# Shaping a nanobody interface against RsfS

The target is the bacterial ribosomal silencing factor RsfS: MDSKERARRCAHYAMEKKGYNIRILEIGRLSDLADFLVFVSGNSDRQVQAIAEAVRLGLKRNEGTPPLAVEGMREGRWVLIDYGDVMVHVFQQPVRDFYDLEGMWSEAAEVPSSDRRENRGEKSAGRQ

The starting binder is a nanobody: EVQLVESGGGLVQPGGSLRLSCAASGFTFRAAAMSWVRQAPGKGLEWVATILQFGNGKDYVDSVKGRFTISRDNAKKSLYLQMNSLRAEDTAVYYCAKIELPTRDIEYRGQGTLVTVSS

Co-folded model of the target and the binder:
């Protein structure tokens, strides 16, 4: 399974526990830290923990891929799951807003986490 | 088992410079946020600086801004503190710490390295 597909699977499993504001950033050309970053928000420590566990178990169960490290799971405010080529960040939204990690990667290409059929049907007319 | 070993402390005159190092083992270094904290004689721990896992998220206590630089080398599993323009009030034992975010609570720290700034 390639790294982009692994990142998309992480986003998929996060959605199963109602993770929101999900973004996948391709950073491999900008940094040797990882190839992809996945950002997910939850509303509470329990939801953040549930989202992170869903990602961890989904990759383990379906891909046989355990993480290299998991940080922050006990507190459930900012969980990092490190797969080497993909790093998954699950935050409570206020923590995500405060640190603004996505702003550090403003030049990174974004990988769609879902089908964007509505957006593909609009020809530049409503660029946002 | 987590190990953090600080080095590079010593006696230095005011205005001088030192570079502290911390060798880390027993955990995935690149996944951890790290801090330097210090303890002056007879005082409690004071947070000095934090660096995020990516190396590009740095924050400092106001009293050291512009004088100290935190950095990391994830390949060498090492944390650094470049201390310039040292003052007597920087005298302390400096500790390398693996921290939890967002609170910056210390999960593990080393034994420390003594920095003495004196004429």
């Amino acid at each position: 399974m390639d790294s982009k597909e692994r990142a998309r699977r992480c986003a998929h499993y996060a959605m199963e526990k109602k993770g929101y504001n999900i973004r996948i950033l391709e950073i491999g050309r900008l940094s040797d830290l990882a190839d992809f970053l996945v950002f997910v928000s939850g509303n509470s420590d329990r939801q953040v923990q549930a989202i992170a566990e869903a990602v961890r178990l989904g990759l383990k169960r379906n891909e046989g891929t355990p993480p290299l490290a998991v940080e922050g799971m006990r507190e459930g405010r900012w969980v990092l799951i490190d797969y080497g080529d993909v790093m998954v960040h699950v935050f409570q939204q206020p923590v995500r807003d405060f640190y603004d990690l996505e702003g550090m990667w403003s030049e990174a290409a974004e990988v769609p986490s879902s089908d964007r059929r509505e957006n593909r049907g609009e020809k530049s007319a409503g660029r946002q | 088992e987590v190990q953090l070993v600080e080095s590079g402390g010593g006696l230095v005159q005011p205005g001088g410079s030192l570079r502290l190092s911390c060798a880390a083992s027993g955990f995935t270094f690149r996944a951890a946020a790290m801090s330097w904290v210090r303890q002056a004689p007879g005082k409690g721990l004071e947070w000095v600086a934090t660096i995020l896992q990516f190396g590009n998220g740095k924050d400092y206590v106001d009293s050291v801004k512009g004088r100290f630089t935190i950095s990391r080398d994830n390949a060498k599993k090492s944390l650094y503190l470049q201390m310039n323009s040292l003052r007597a009030e920087d005298t302390a034992v400096y500790y390398c710490a693996k921290i939890e975010l967002p609170t910056r609570d210390i999960e593990y720290r080393g034994q420390g390295t003594l920095v003495t700034v004196s004429s």

The site spans target strands bearing the nonpolar L37, A69, W78, L80 and M87, along with H89 and the acidic E71 and D82. Target helices contribute E75, Y99, L101 and M104, and loops add L33, R77 and W105. Numbering is sequential along each chain and follows no antibody scheme.

All structures here are predicted, and the verdicts on binding are computed from them rather than measured. Each candidate makes one or more swaps in the working design, the best binder so far, and is compared with it.

## CDR1 and CDR2 at the target's strands

Candidate 1 carries R30→V/F54→V. Binder R30, in CDR1, forms a salt bridge with target D82, while F54, in CDR2, rests against target L33 and W105. With these swaps, predicted affinity falls sharply, and no reliable binding mode emerges. Valine has neither arginine's charge nor phenylalanine's reach, so either loss could be responsible.

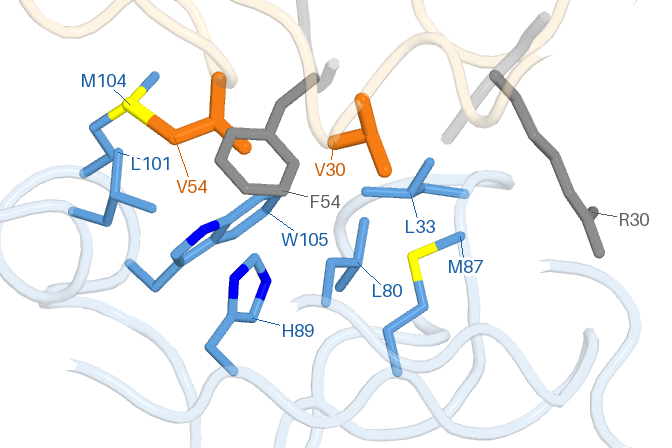
R30→V/F54→V near target L33, M87 and W105, with old side chains gray, new ones orange and target residues blue. Each close-up shows one of several predicted models, with close polar atoms joined by dashes; the text goes by what most predictions agree on, which may be fewer bonds.

Candidate 2 makes the CDR2 swap L52→N, where leucine lies against target W78. It is classed as strongly affinity-reducing in the prediction. The binder cannot be placed with confidence, plausibly because a polar amide is a poor partner for this hydrophobic patch.

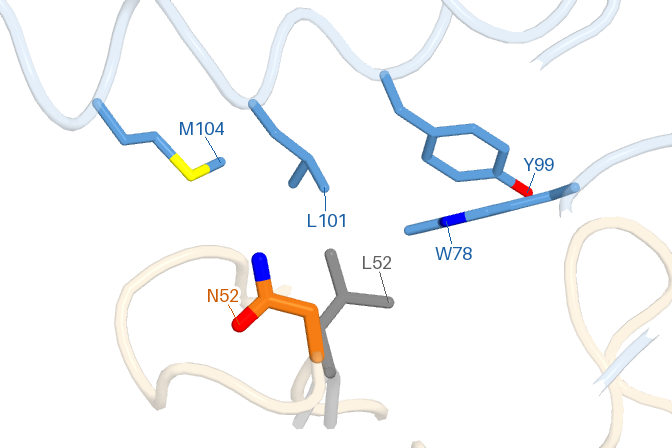
L52→N with target W78, Y99, L101 and M104.

Candidate 3 combines A31→V/L52→F. Binder A31, in CDR1, only grazes target A69, E71, L80 and D82, while L52 meets target W78. This pair looks like a step backward for predicted binding. Its contacts are uncertain, but both swaps add bulk, so crowding is possible.

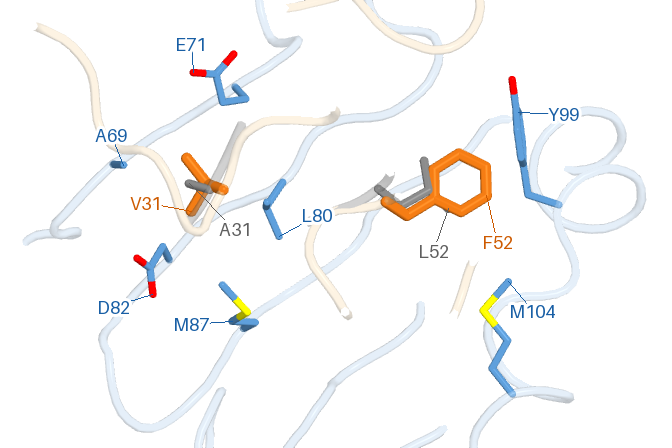
A31→V/L52→F with target A69, E71, L80, D82 and Y99.

## CDR3 and the surface around target W78

Candidate 4 carries F54→I/L101→T/P102→W. Binder F54 touches target L33 and W105; in CDR3, binder L101 touches target W78, and P102 nestles against target R77, V95 and Y99. Modelled affinity drops steeply, with no dependable complex. A lost ring, a shortened hydrophobic side chain and a bulky addition to the loop could each contribute.

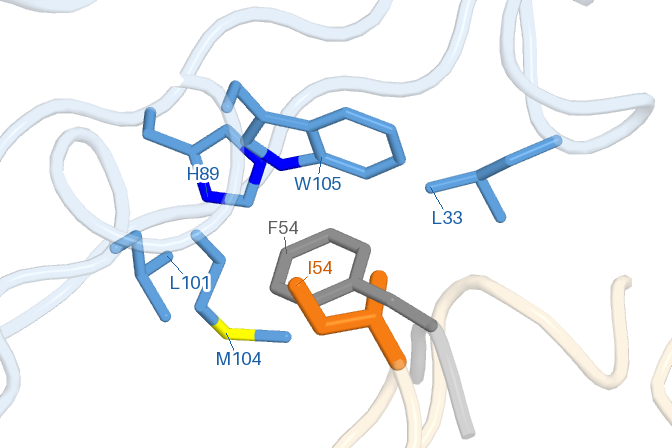
F54→I with target L33, H89, M104 and W105.

Candidate 5 changes CDR3 through K98→L/E100→D/P102→S. Binder K98 forms a salt bridge with target E71, E100 sits near the like-charged target E75, and P102 meets target R77, V95 and Y99. The computed verdict is strongly affinity-reducing, and the binding geometry is unresolved. The swaps remove a favorable charge while keeping an unfavorable one, though losing proline may also matter.

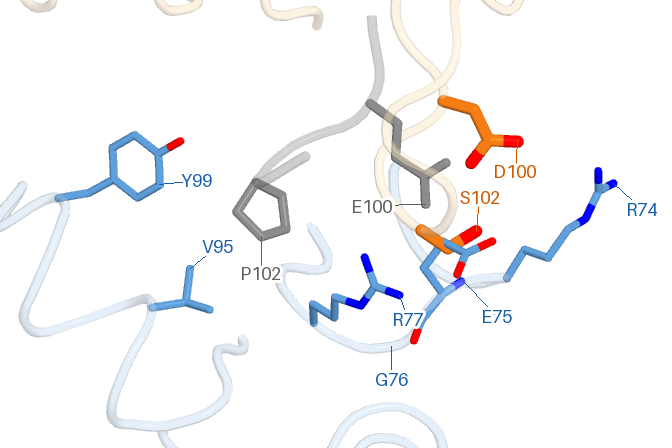
E100→D/P102→S, laid onto the working design's pose, with target E75, R77, V95 and Y99.

## Packing and polar contacts across the loops

Candidate 6 makes T28→V in CDR1. The threonine touches target A69 and hydrogen-bonds to the backbone of target L68. In the prediction this looks like a wash, and the starting binder remains the working design. Valine, similar in shape, keeps the A69 contact without the hydrogen bond, suggesting that the bond adds little.

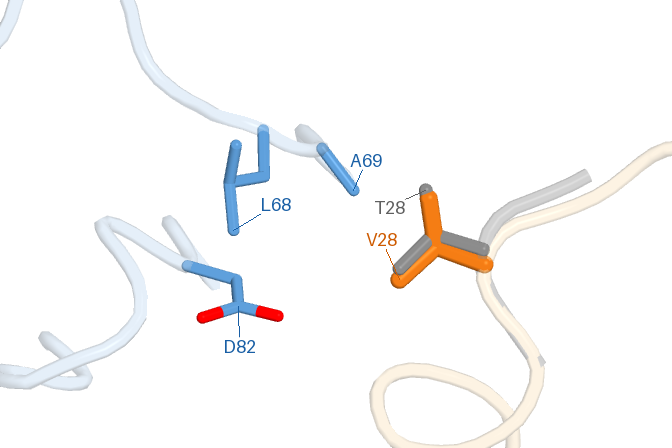
T28→V with target L68, A69 and D82.

Candidate 7 makes L52→F alone, replacing the leucine beside target W78. Expected affinity falls a long way, and no convincing placement remains. The ring may fit poorly among these particular neighbors. Candidate 3 loses less, hinting that A31→V softens the penalty, but no contacts explain how.

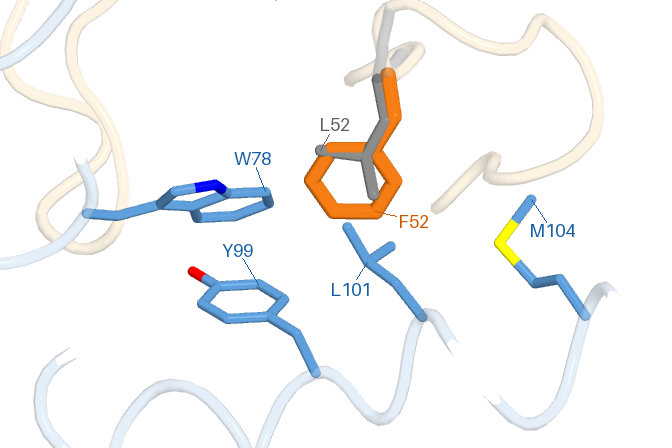
L52→F with target W78, Y99, L101 and M104.

Candidate 8 makes K98→R at the salt bridge to target E71. The prediction classes it as severely affinity-reducing, without a trustworthy pose. Since the positive charge is retained, arginine's longer reach and broader tip are the likely difficulty.

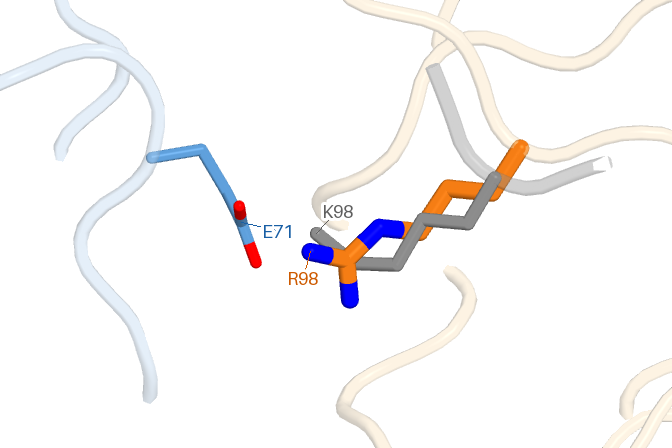
K98→R with target E71.

Candidate 9 carries F54→W/P102→L, altering the ring against target L33 and W105 and the proline against target R77, V95 and Y99. For modelled binding, this looks like a large step backward. The new contacts cannot be assigned, but either larger side chain might overfill its space.

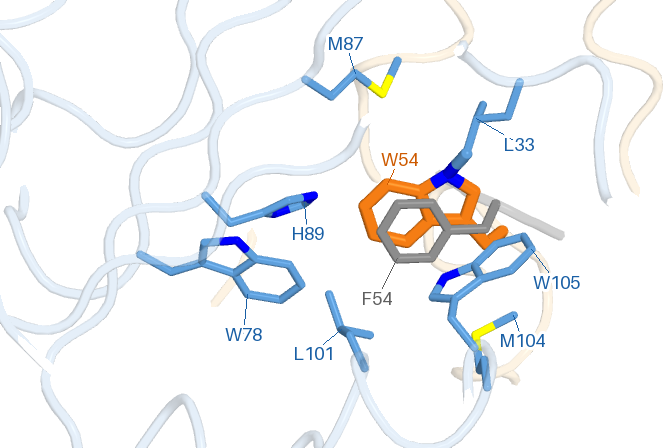
F54→W with target L33, M87, H89 and W105.

Candidate 10 makes L101→Y, where the binder's leucine leans on target W78. With this swap, predicted affinity falls sharply and the pose becomes uncertain. A long, rigid ring with a polar tip probably cannot reproduce leucine's fit against the tryptophan.

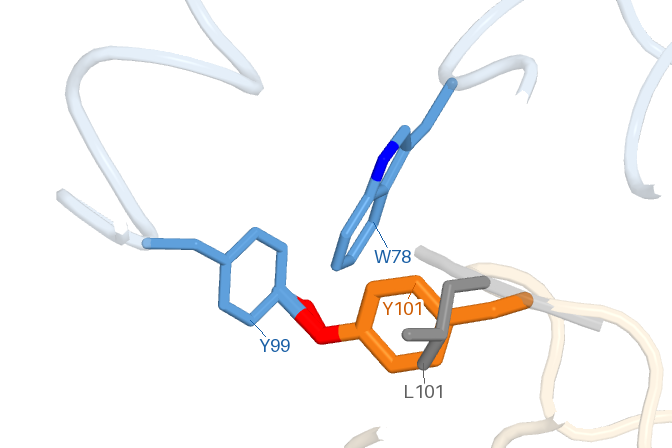
Binder L101→Y with target W78 and Y99.

Candidate 11 carries E100→K/L101→T/T103→P in CDR3. Binder E100 lies near target E75, binder L101 contacts target W78, and T103 just brushes target R77. The computed classification is strongly affinity-reducing, with no reliable interface. Any relief of charge repulsion may be outweighed by lost leucine packing or by proline's constraint on the backbone.

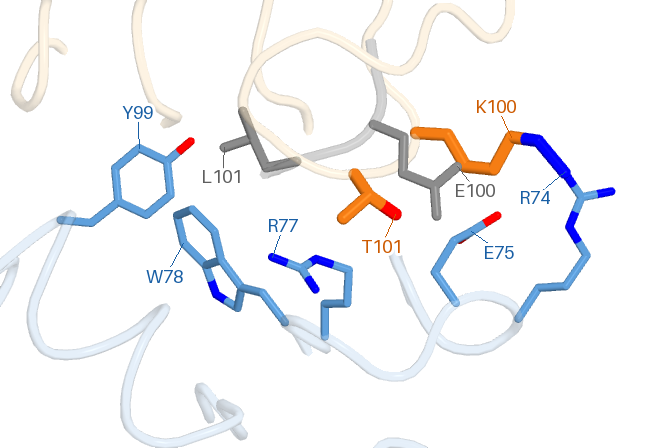
E100→K/L101→T with target E75, R77 and W78.

Candidate 12 makes K98→H, again opposite target E71. It looks like a major setback for predicted binding, and the complex is poorly defined. Histidine is shorter and mostly uncharged at neutral pH. Together with the arginine result, this suggests that the salt bridge needs both lysine's charge and its shape.

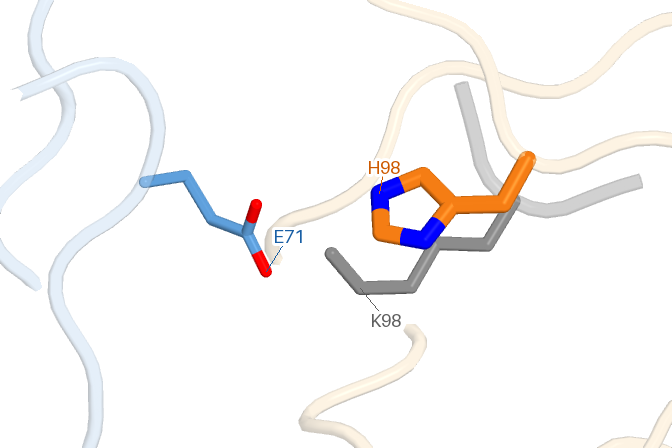
K98→H with target E71.

## The patches around target L33 and Y99

Candidate 13 combines R30→Y/P102→R. Binder R30 pairs with target D82, and P102 sits against target R77, V95 and Y99. Expected affinity drops greatly, leaving no credible binding mode. Tyrosine cannot preserve the salt bridge, and the new arginine may repel target R77; the two effects cannot be separated.

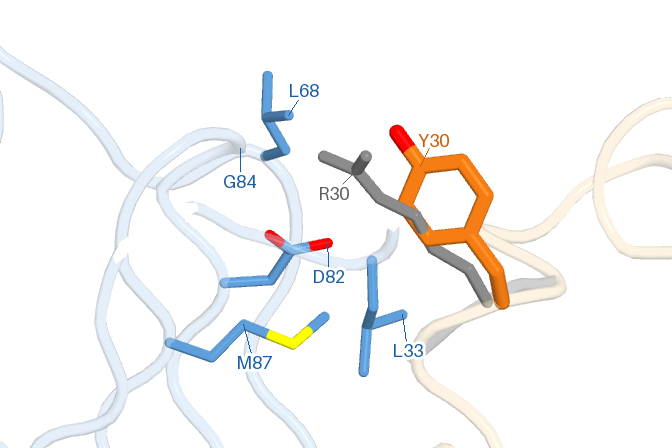
R30→Y, laid onto the working design's pose, with target L33, D82 and G84.

Candidate 14 carries G57→F/E100→K. Binder G57, in CDR2, scarcely reaches target M104, and E100 faces the acidic target E75. The pair is predicted to be strongly affinity-enhancing, and this candidate becomes the working design.

Binder F57 now lies against target Y99 and M104, and binder R104 gains a hydrogen bond to target Y99. K100 has no steady partner. The ring probably covers hydrophobic surface that glycine leaves open, while removing glutamate may ease repulsion. Neither swap is tested alone, so the credit belongs to the pair.

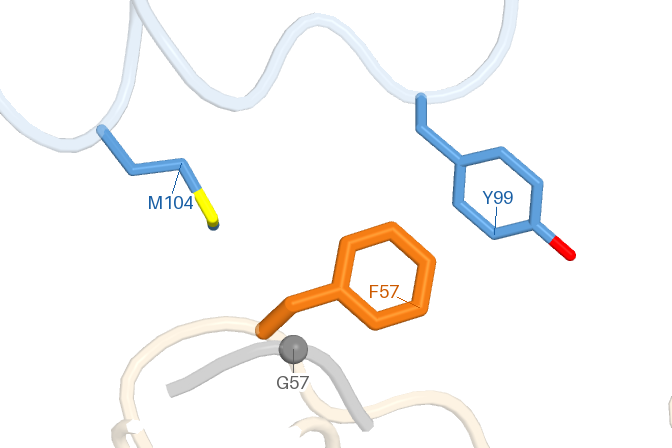
G57→F with target Y99 and M104.

Candidate 15 makes R30→K/F54→T/R104→Y. In the working design, binder R30 pairs with target D82 and hydrogen-bonds to the backbone of target L33 and G84. Binder F54 sits among target I27, L33, A34, L37, M87 and W105, and binder R104, in CDR3, bonds to target Y99. This looks like a long step backward in predicted affinity, and the swaps are dropped. No secure pose remains. Lysine may not reproduce arginine's hydrogen bonds, threonine may underfill the pocket, and the bond to Y99 may be lost.

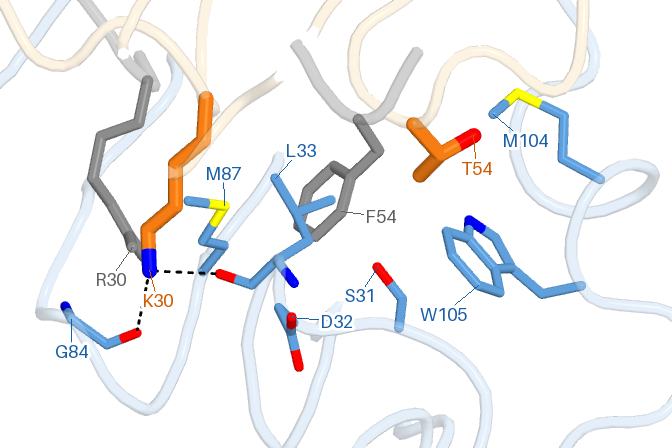
R30→K/F54→T with target L33, G84, M87 and W105.

Candidate 16 makes F54→Y, adding a hydroxyl to the ring in that same pocket around target L33, M87 and W105. With this swap, predicted affinity rises, and Y54 joins the working design.

The tyrosine contacts target L33, L37, M87, H89, L101 and W105 and forms a hydrogen bond with H89. Binder R30 also gains packing against target L33. The likely lesson is that a mostly hydrophobic pocket can reward a polar atom when it offers that atom a partner.

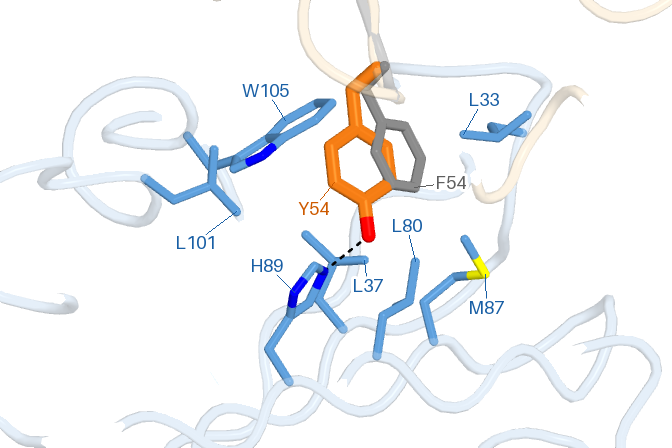
F54→Y with target L33, L37, M87, H89 and W105.

## From target A69 and L80 to E75 and R77

Candidate 17 carries T28→P/Q53→L. Binder T28 touches target A69 and bonds to the backbone of target L68, while Q53, in CDR2, rests on target L80. The modelled verdict is affinity-reducing, and neither swap is kept.

P28 retains the A69 contact without the hydrogen bond. L53 reaches target L33, L80 and M87, but binder Y54 loses its contact with M87, and the binder's framework residue N74 loses its contact with L33. Leucine may be competing with its neighbors for the same surface, although proline could also be responsible.

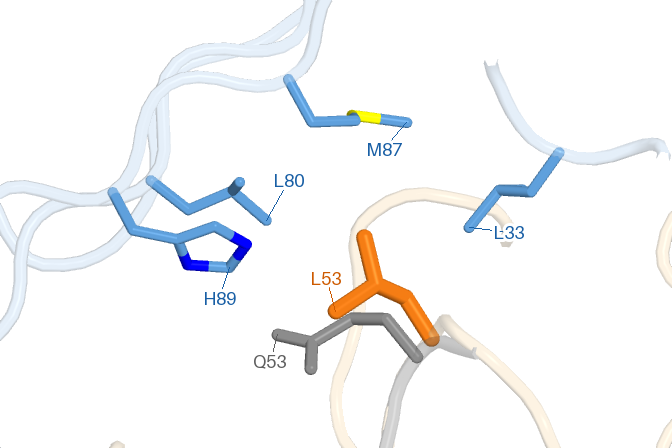
Q53→L with target L33, L80, M87 and H89.

Candidate 18 combines L52→F/K100→I/P102→G. At this stage binder L52 touches target Y99, and K100 only skims target E75. Binder P102 contacts target R77, W78, V95 and Y99, with a backbone hydrogen bond to Y99. The combination looks like an improvement in predicted binding and becomes the working design.

F52 spreads across target W78, Y99 and L101, I100 lies against target E75, and the G102 backbone bonds to target R77. Binder L101 gains contact with target E71, while binder R104 loses its bond to target Y99. Because L52→F alone is strongly unfavorable in the starting binder, its fit appears to depend on context. Glycine may give the ring room, though I100 or the previously adopted swaps could also matter.

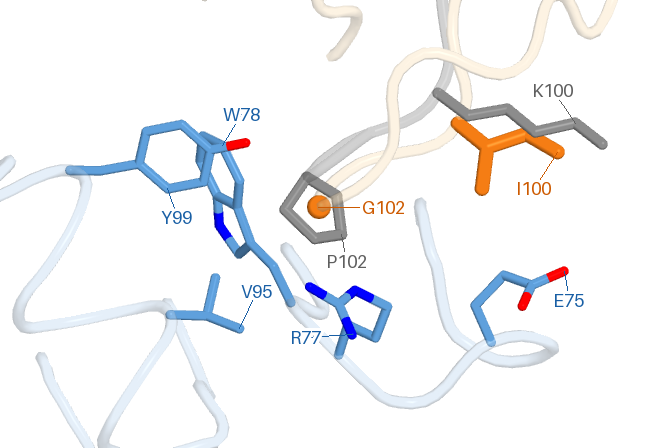
K100→I/P102→G with target E75, R77, W78, V95 and Y99.

## The whole interface

Candidate 18 is the best design overall, with a confidently modelled interface and far better predicted binding than the start. It differs from the start by L52→F/F54→Y/G57→F/E100→I/P102→G.

Its sequence is: EVQLVESGGGLVQPGGSLRLSCAASGFTFRAAAMSWVRQAPGKGLEWVATIFQYGNFKDYVDSVKGRFTISRDNAKKSLYLQMNSLRAEDTAVYYCAKIILGTRDIEYRGQGTLVTVSS

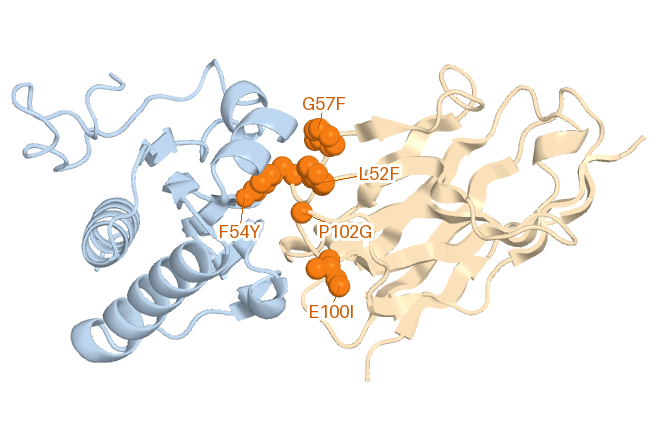
The whole final complex, with the target pale blue, the binder pale orange and side chains that differ from the start as orange spheres.

The predictions favor an aromatic CDR2 over this target's hydrophobic surface. Binder position 54 is best served by tyrosine, which fills the pocket by target L33 and W105 and bonds to target H89. Binder F57 covers target Y99 and M104, and F52 reaches target W78, though both are supported only in combination with other swaps.

Around these rings, the predictions favor keeping lysine at binder 98 opposite target E71 and leucine at binder 101 against target W78. Combined swaps also point, less directly, to keeping binder R30 opposite target D82 and Q53 against target L80. The preferred CDR3 has a nonacidic residue at 100, near target E75, and glycine at 102 when F52 and I100 accompany it. Binder 28 accepts threonine or valine about equally.

On the binder, the predictions argue against a small polar side chain at 52, arginine or histidine at 98, tyrosine at 101, and probably any short, branched replacement for the ring at 54. They also discourage introducing phenylalanine at 52 without the surrounding changes.